Tuning an antibody against a halobacterial protein

The starting design is an antibody Fv aimed at a pyridoxamine 5'-phosphate oxidase N-terminal domain-containing protein from Halobacteria.

Target, possibly a single domain: MEGSESNSESRGKQADDQLPGSDGEHEIQAELGTEERARRFYDSAMKESLTERMQSFIDDRIMFFLSTADGDGETDCSPRFGPKGFVNVLDEDRIAYPEYRGNGVQASLGNMRENPQATLLFVDWWETTVGLHVNGAVTLREDLPEAVDLTDVDKTKVWVELDVEEAYIHCAKHVPQLAIEEFSPPWGTDDMEAKKAGYFVDSESEPERATTE

Starting design: VH: EVQLQESGPSLVKPSQTLSLTCSVTGDSSTNPSISWIRKFPGNKLEYMGYITSNGITEYHPSLKSRISITRDTSKNQYYLQLNSVTTEDTATYYCARRKLYYWGQGTSVTVSS VL: DIVLTQSPATLSVTPGDSVSLSCRASQSIQAQLHWYQQKSHESPRLLIKYATQSVSGIPSRFSGSGSGTDFTLSINSVETEDFGMYFCQQRFDYIYTFGGGTKLEIK

This is the structural model for those sequences.
């Protein structure tokens, strides 16, 4: 119990009592008796900025999972793929990647407008089997001169700039090691997208699926 | 966990260079991005600029011709240099993490002959 | 420069009153606005991040609202410890700017 000092409601003196994570996760830790293990993780593995190793890890990634929620807290999770380094590391506190306006379904951008928070979960499936969580606040920008668009897609885009609030490892223990059989990145073409638009539809004709996620 | 402390002279004469040090302590192997901010008499705050972990700097345009922010990563120290000061540079100077979540205590500087 | 205009400049209240402080930006800054409290002889303390997000260790009587150009800091049932200066700060540009402040004082 850390409530032995002056005003525990005051922000100015309680840095040691301020744990990362939600009240809910702290309650579960108390119920399961894992507070000390969680504290060690918060102290050693969870960072408020990207270490140099985390920055290099992101530079080498060709994919991440994007997690967003709308203004009501309803969640979405969507993979993003691109050439190595398509997520730009601008500095230890900022990363950015391009979103394209595609076929008009803009669930992730809409969520980020209503609730400007996101998680990018980077995974290395081929060598280390390590994942990296990057959580933070987003700014949507039409122009970001510091960033380089490596995907070479001739479509209107919006840069998602994330201000890093926390970054931490996803343990390799349960991530399988994979090999890439084929990586043909025809981003923005209609042929492959149209052929799979009706994959889960039970009809005689395939409806056009307008998804850009 | 990361703590910031400003140090330097409390009195500087006009036309001289103001030099301040921000000492960063805490058990961290990272080199944080550091911002310098000043508060004038009358409670006006001005963001002066920053230096990133890899040494990139950005400065407030009004100060660009006379400000320098540097660092010594071996000492975990960050430096503010402001050339050609006038009485209008009298202020309390703060260093902070670039996100401004954590501020030093501030150091008061008077520019007077 | 993005100019932040805070109003009122001074707000005199009795403990227990609920108050709202305004910050208006000269252009849209989306949600890129922080609120700070600064008491005499202290450093600024972060109260609200990104316009509406709570900060650990800050009493729940503080809340933020708004996006774009109009932002509000609300204090529900002001306590004597809340008197002092309040600043908004934009982080949309990499060179941040602050509002001129609102002084919250006892009536």

Nothing here is measured: the structures are computed, and each mutation's effect is inferred from how a prediction model scores the interface. H: and L: mark the heavy and light chains, and target residues have no prefix. Numbering runs sequentially along each chain rather than following an antibody scheme.

The Fv sits across an acidic patch of strands and loops. In the heavy chain, H:Ser33 and H:Ser53 hydrogen-bond to Glu92, while H:Arg98 and H:Lys99 form salt bridges with Asp91 and Asp93. H:Tyr101, L:Lys49 and L:Tyr50 converge on Glu165. The light chain also covers the strand from Ala137 to Arg141, with L:Tyr94 reaching Glu146 and Glu161.

1. L:Q30Y/L:V55Y/L:Y94W is predicted to bind far worse than the starting design. The model finds no reliable placement, so only the old contacts offer clues. L:Gln30 hydrogen-bonds to the Leu140 backbone and L:Tyr94 to Glu146 and Glu161, bonds that larger rings may not reproduce. L:Val55 has no steady contact to lose.

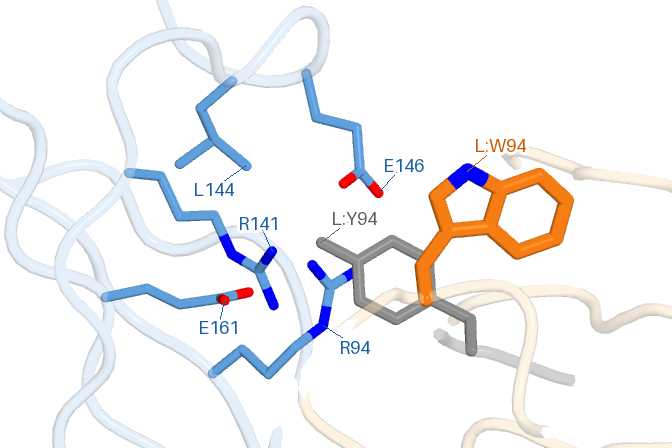
L:Y94W near Arg94, Glu146 and Glu161, with the old side chain in gray, the new one in orange and target residues in blue. In every panel, a dashed line is a polar contact in that particular model; the description keeps to bonds found in a majority of the models.

2. H:S33L/L:Y50D/L:S56D also scores far below the start, and its pose is uncertain. Leucine lacks the hydroxyl H:Ser33 can offer Glu92. Aspartate replaces L:Tyr50, which rests on Ala137 and bonds to Glu165, so charge repulsion is a plausible problem. L:Ser56 only grazes Gln18.

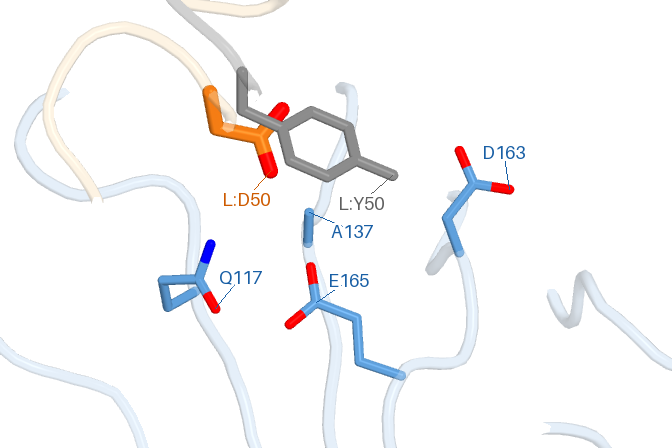
L:Y50D beside Ala137, Asp163 and Glu165.

3. By the model, H:Y101W/L:Y50F/L:S56D is less likely to bind. The pose shifts, with H:Trp101 still against Glu165, L:Phe50 still against Ala137 and L:Asp56 on the fringe. Both tyrosine hydrogen bonds to Glu165 are gone, suggesting that the hydroxyls matter as well as the rings.

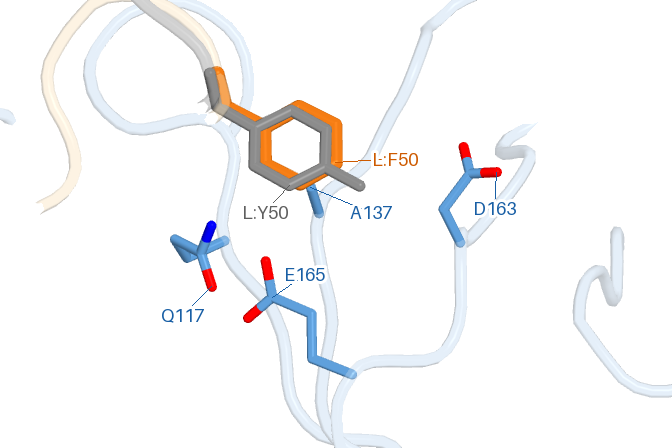
L:Y50F with Gln117, Ala137 and Glu165.

4. H:Y101K/L:A31P/L:Q32W is predicted to weaken binding sharply, and no dependable pose emerges. Lysine might suit Glu165 by charge, but it gives up the packing of H:Tyr101. Tryptophan may crowd Thr139, where L:Gln32 makes a hydrogen bond, and proline could distort CDR-L1 near Pro116.

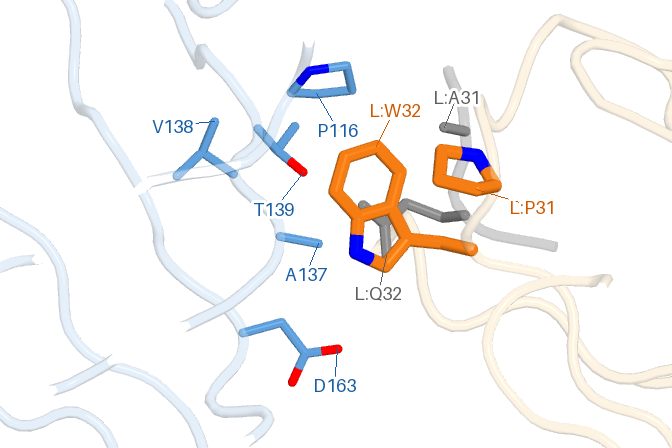
L:Q32W and L:A31P facing Pro116, Thr139 and Asp163.

5. H:T52N/H:K99L/L:Q30L is far inferior by the score. The model cannot settle on a complex. H:Lys99 pairs with Asp93 and hydrogen-bonds to the backbones of Glu48 and Val164, jobs a leucine side chain cannot do. Leucine also removes the amide of L:Gln30 near Leu140, while H:Thr52 only brushes Glu92.

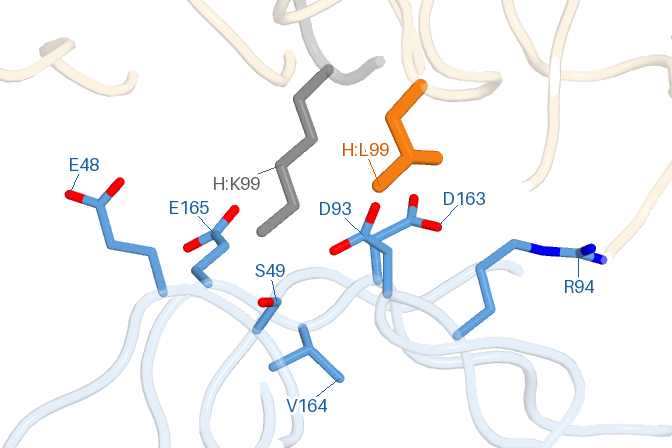
H:K99L among Glu48, Asp93 and Val164.

6. The model predicts much worse binding for H:S33E/H:K99R/L:Y94L, again without a trustworthy pose. Arginine keeps the charge of H:Lys99 but may not fit its backbone partners. The other mutations could equally be responsible: glutamate puts an acid beside Glu92, and leucine cannot bond to Glu146 or Glu161 as L:Tyr94 does.

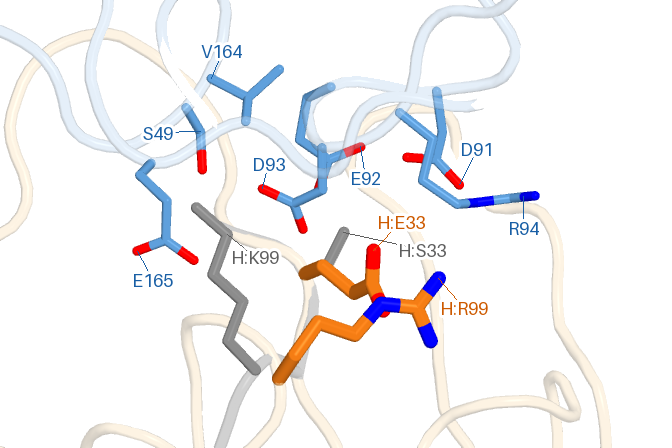
H:K99R and H:S33E, laid onto the earlier design's pose, near Glu92, Asp93 and Val164.

7. H:T52N/H:K99I/L:R91L scores far below the start and has no clear placement. It removes two positive charges, those pairing H:Lys99 with Asp93 and L:Arg91 with Asp163. Greasy side chains are probably poor partners for these carboxylates.

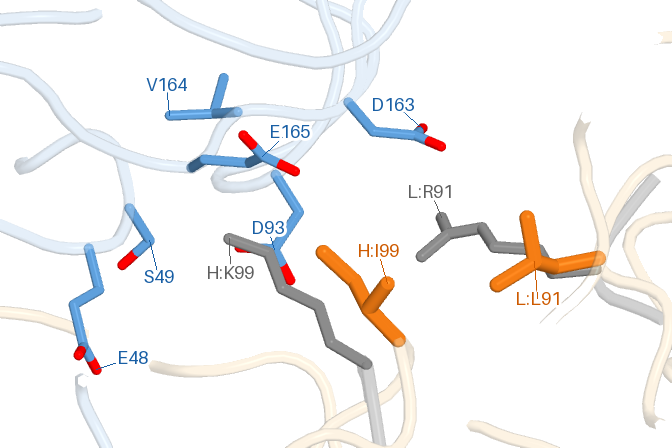
H:K99I and L:R91L with Asp93, Asp163 and Glu165.

8. H:S33T/H:Y101F/L:Y50R is predicted to bind worse. H:Thr33 keeps the bonds to Glu92, and L:Arg50 gains salt bridges with Asp163 and Glu165. But in the shifted pose H:Phe101 loses steady contact, L:Lys49 parts from Glu165 and H:Tyr102 loses its bond to Glu48. The new charge pairs apparently do not cover those losses.

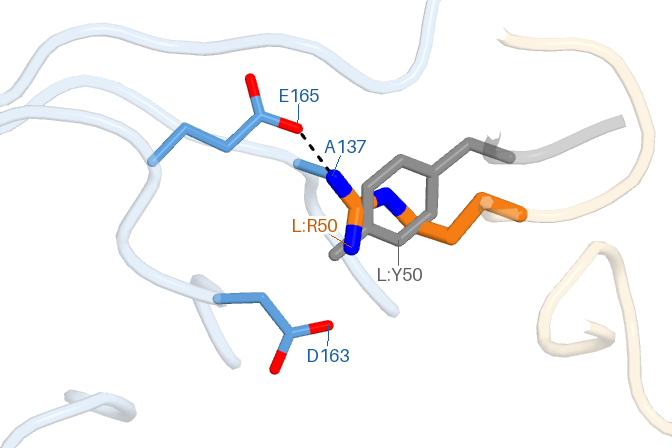
L:Y50R next to Ala137, Asp163 and Glu165.

9. H:I34W/H:S53N/L:Q53K scores about level with the start, which remains the running best. H:Asn53 keeps the backbone bond to Glu92 and adds packing. L:Lys53 still lies against Gln117 but moves its hydrogen bond to Asn115, and H:Trp34 makes no steady contact. These positions seem to have some latitude.

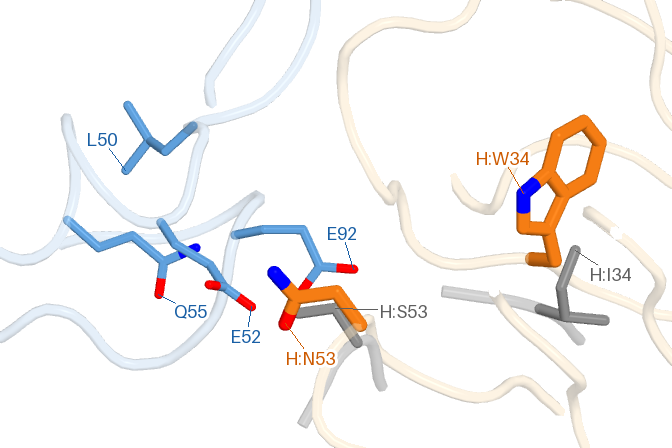
H:S53N and H:I34W with Glu52, Gln55 and Glu92.

10. H:S29Y/H:E58Y/L:A31F is predicted to strengthen binding and becomes the running best. Three residues with little or no contact turn aromatic, and the pose adjusts. H:Tyr29 packs against Lys47 and Thr51, H:Tyr58 hydrogen-bonds to Glu146, and L:Phe31 covers Glu114 and Pro116. A wider footprint probably helps, though no single mutation can take the credit.

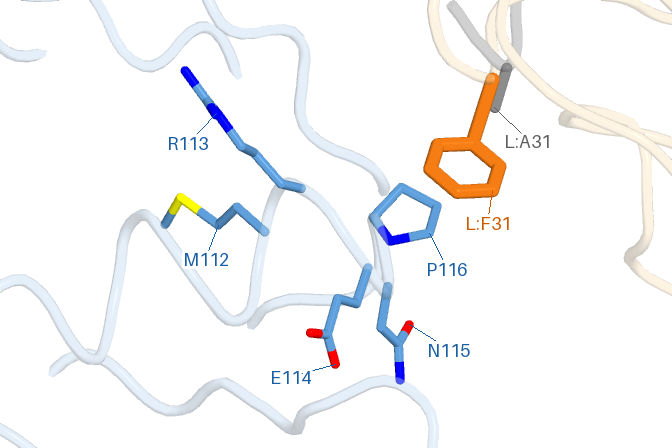
L:A31F beside Arg113, Glu114 and Pro116.

11. Against the new running best, H:R97E/H:R98Y/L:Q53L is far less likely to bind, by the model, and its pose is unresolved. H:Arg97 and H:Arg98 pair with Glu92 and Asp91, so swapping them for an acid and a neutral ring probably spoils the charge match. L:Gln53 packs on Gln117, but leucine's effect there is unknown.

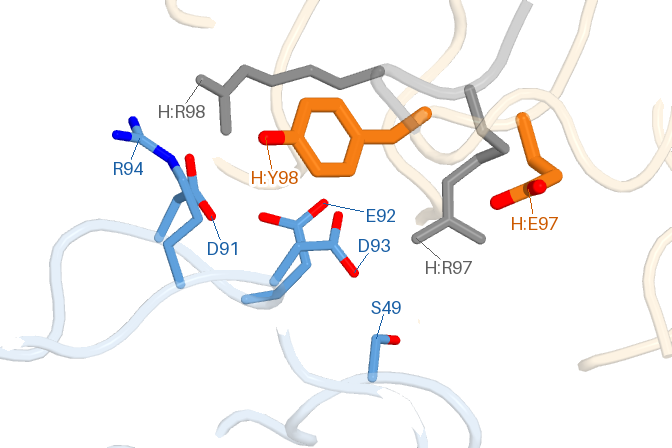
H:R98Y and H:R97E near Asp91, Glu92 and Arg94.

12. H:Y29V/H:P32K/L:F31A is inferior by the score. As the pose moves, H:Val29 fails to hold Lys47 and Thr51, and L:Ala31 only skims Pro116. H:Lys32, like the proline, hardly reaches Glu92. This supports the value of the two rings together, although losing the proline may contribute.

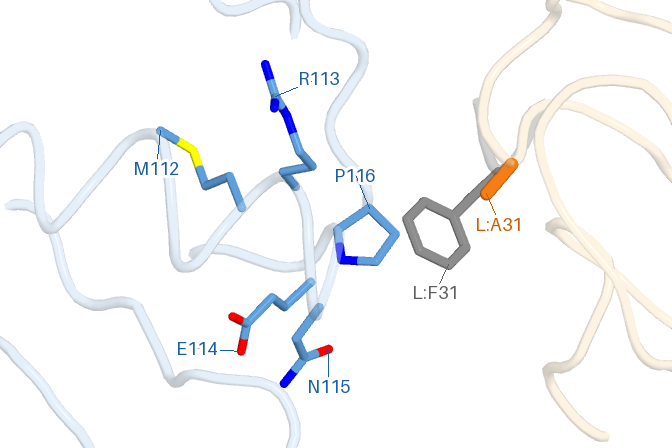
L:F31A opposite Glu114, Asn115 and Pro116.

13. H:T30D/H:I34K/H:T57I scores above the running best and replaces it. The contacts do not explain why. H:Asp30 packs against Glu52 despite their like charges, the other two positions remain without steady contacts, and the shifted pose loses the salt bridge from H:Arg98 to Asp91.

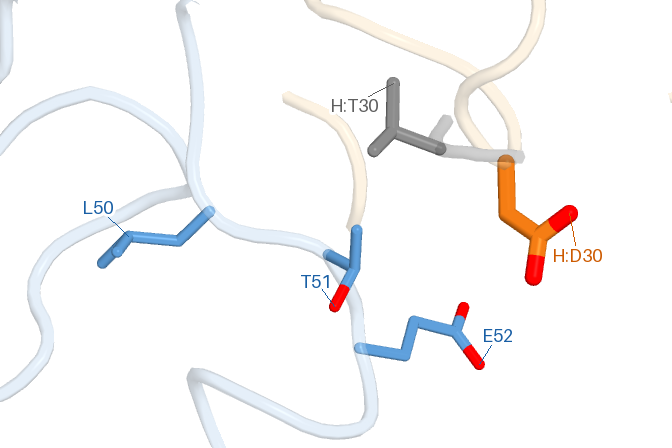
H:T30D with Leu50, Thr51 and Glu52.

14. Binding is predicted to be far worse with H:R97Y/L:F92L/L:Y94F. L:Phe94 loses the tyrosine's hydrogen bonds to Arg94, Glu146 and Glu161, which points to the missing hydroxyl. However, H:Tyr97 also lets go of Ser49, and L:Leu92 keeps its backbone bond to Arg141 but no longer packs on Thr139. The pose shifts, separating H:Lys99 from Asp93.

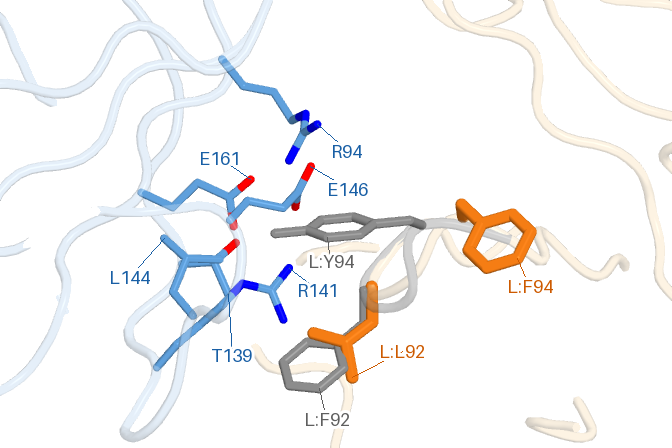
L:Y94F and L:F92L near Thr139, Glu146 and Glu161.

15. H:L100G alone is superior by the score and is carried forward. Neither leucine nor glycine holds the target, so the effect looks indirect, perhaps through a more flexible CDR-H3. H:Thr52 gains contact with Asp91 and H:Ser53 with Glu92. Meanwhile H:Arg97 and H:Tyr102 lose hydrogen bonds, and H:Tyr101 loses its packing on Glu165.

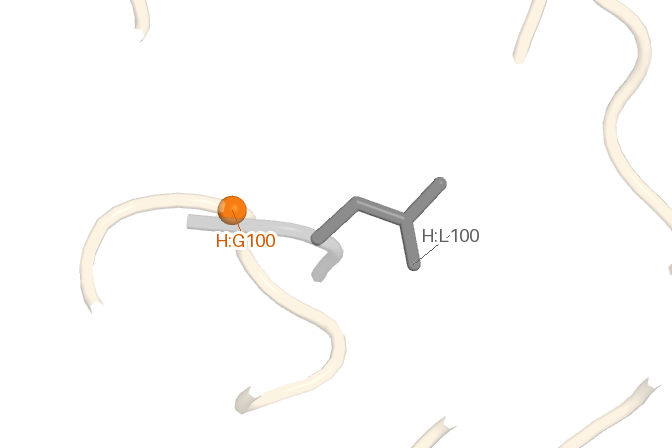
H:L100G, with no target residue close enough to draw.

16. H:R97K/H:K99F/L:Y94M scores far below the running best, with no credible pose. H:Arg97 now makes only glancing contact, so suspicion falls on the other two positions. Phenylalanine cannot replace the salt bridge from H:Lys99 to Asp93, and methionine lacks the hydroxyl L:Tyr94 offers Glu161.

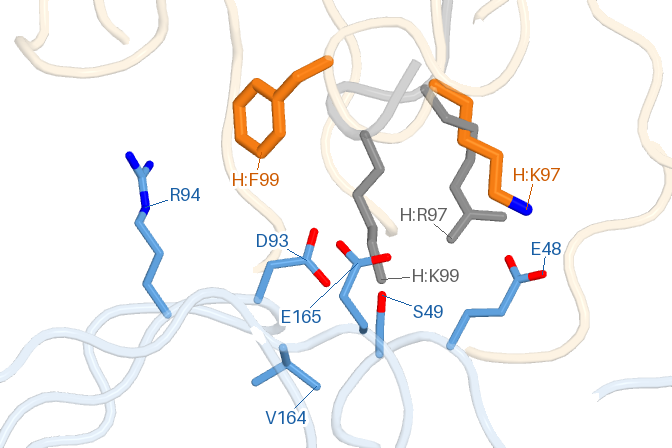
H:K99F and H:R97K, laid onto the earlier design's pose, near Glu48, Asp93 and Val164.

17. L:S56R leaves predicted binding about unchanged and is not kept. It trades a hydrogen bond to the Asp17 backbone for packing on Pro20, while L:Tyr94 loses some packing elsewhere. The exchange appears roughly even.

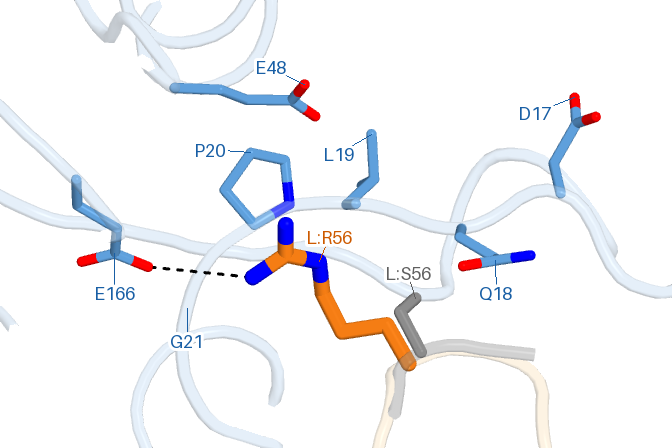
L:S56R beside Asp17, Leu19 and Pro20.

The best design is mutant 15, carrying H:S29Y/H:T30D/H:I34K/H:T57I/H:E58Y/H:L100G/L:A31F. It is predicted to bind far better than the start, and the model is confident of its interface.

Final design: VH: EVQLQESGPSLVKPSQTLSLTCSVTGDSYDNPSKSWIRKFPGNKLEYMGYITSNGIIYYHPSLKSRISITRDTSKNQYYLQLNSVTTEDTATYYCARRKGYYWGQGTSVTVSS VL: DIVLTQSPATLSVTPGDSVSLSCRASQSIQFQLHWYQQKSHESPRLLIKYATQSVSGIPSRFSGSGSGTDFTLSINSVETEDFGMYFCQQRFDYIYTFGGGTKLEIK

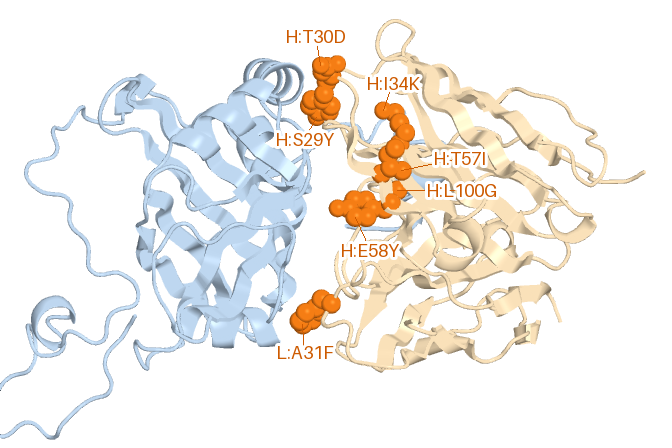
The whole final complex, with the target in pale blue, the binder in pale orange and side chains that differ from the start as orange spheres.

What does this target want? The predictions favor positive charges and hydrogen-bond donors at its acidic center. In the final complex, H:Arg98 pairs with Asp91, Glu92 and Asp93, H:Lys99 with Asp93, and L:Lys49 with Glu165. Tyrosines at H:101 and L:50 bond to Glu165, and L:Tyr94 bonds to Glu161. Glu92 suits a small hydroxyl side chain at H:33, while L:Gln32 and L:Phe92 hold Thr139. At the rim, the model favors aromatics at H:29 and L:31, and just off the interface it prefers glycine to leucine at H:100.

The predictions argue against hydrophobic replacements for the central charges, acids facing Glu92 or Glu165, and removing the hydroxyls of the three tyrosines. Every mutant that replaces H:Lys99 or L:Tyr94 scores far lower, even with arginine or phenylalanine as the substitute. Those mutations always come with others, so the evidence is strongest for keeping the polar network as a whole.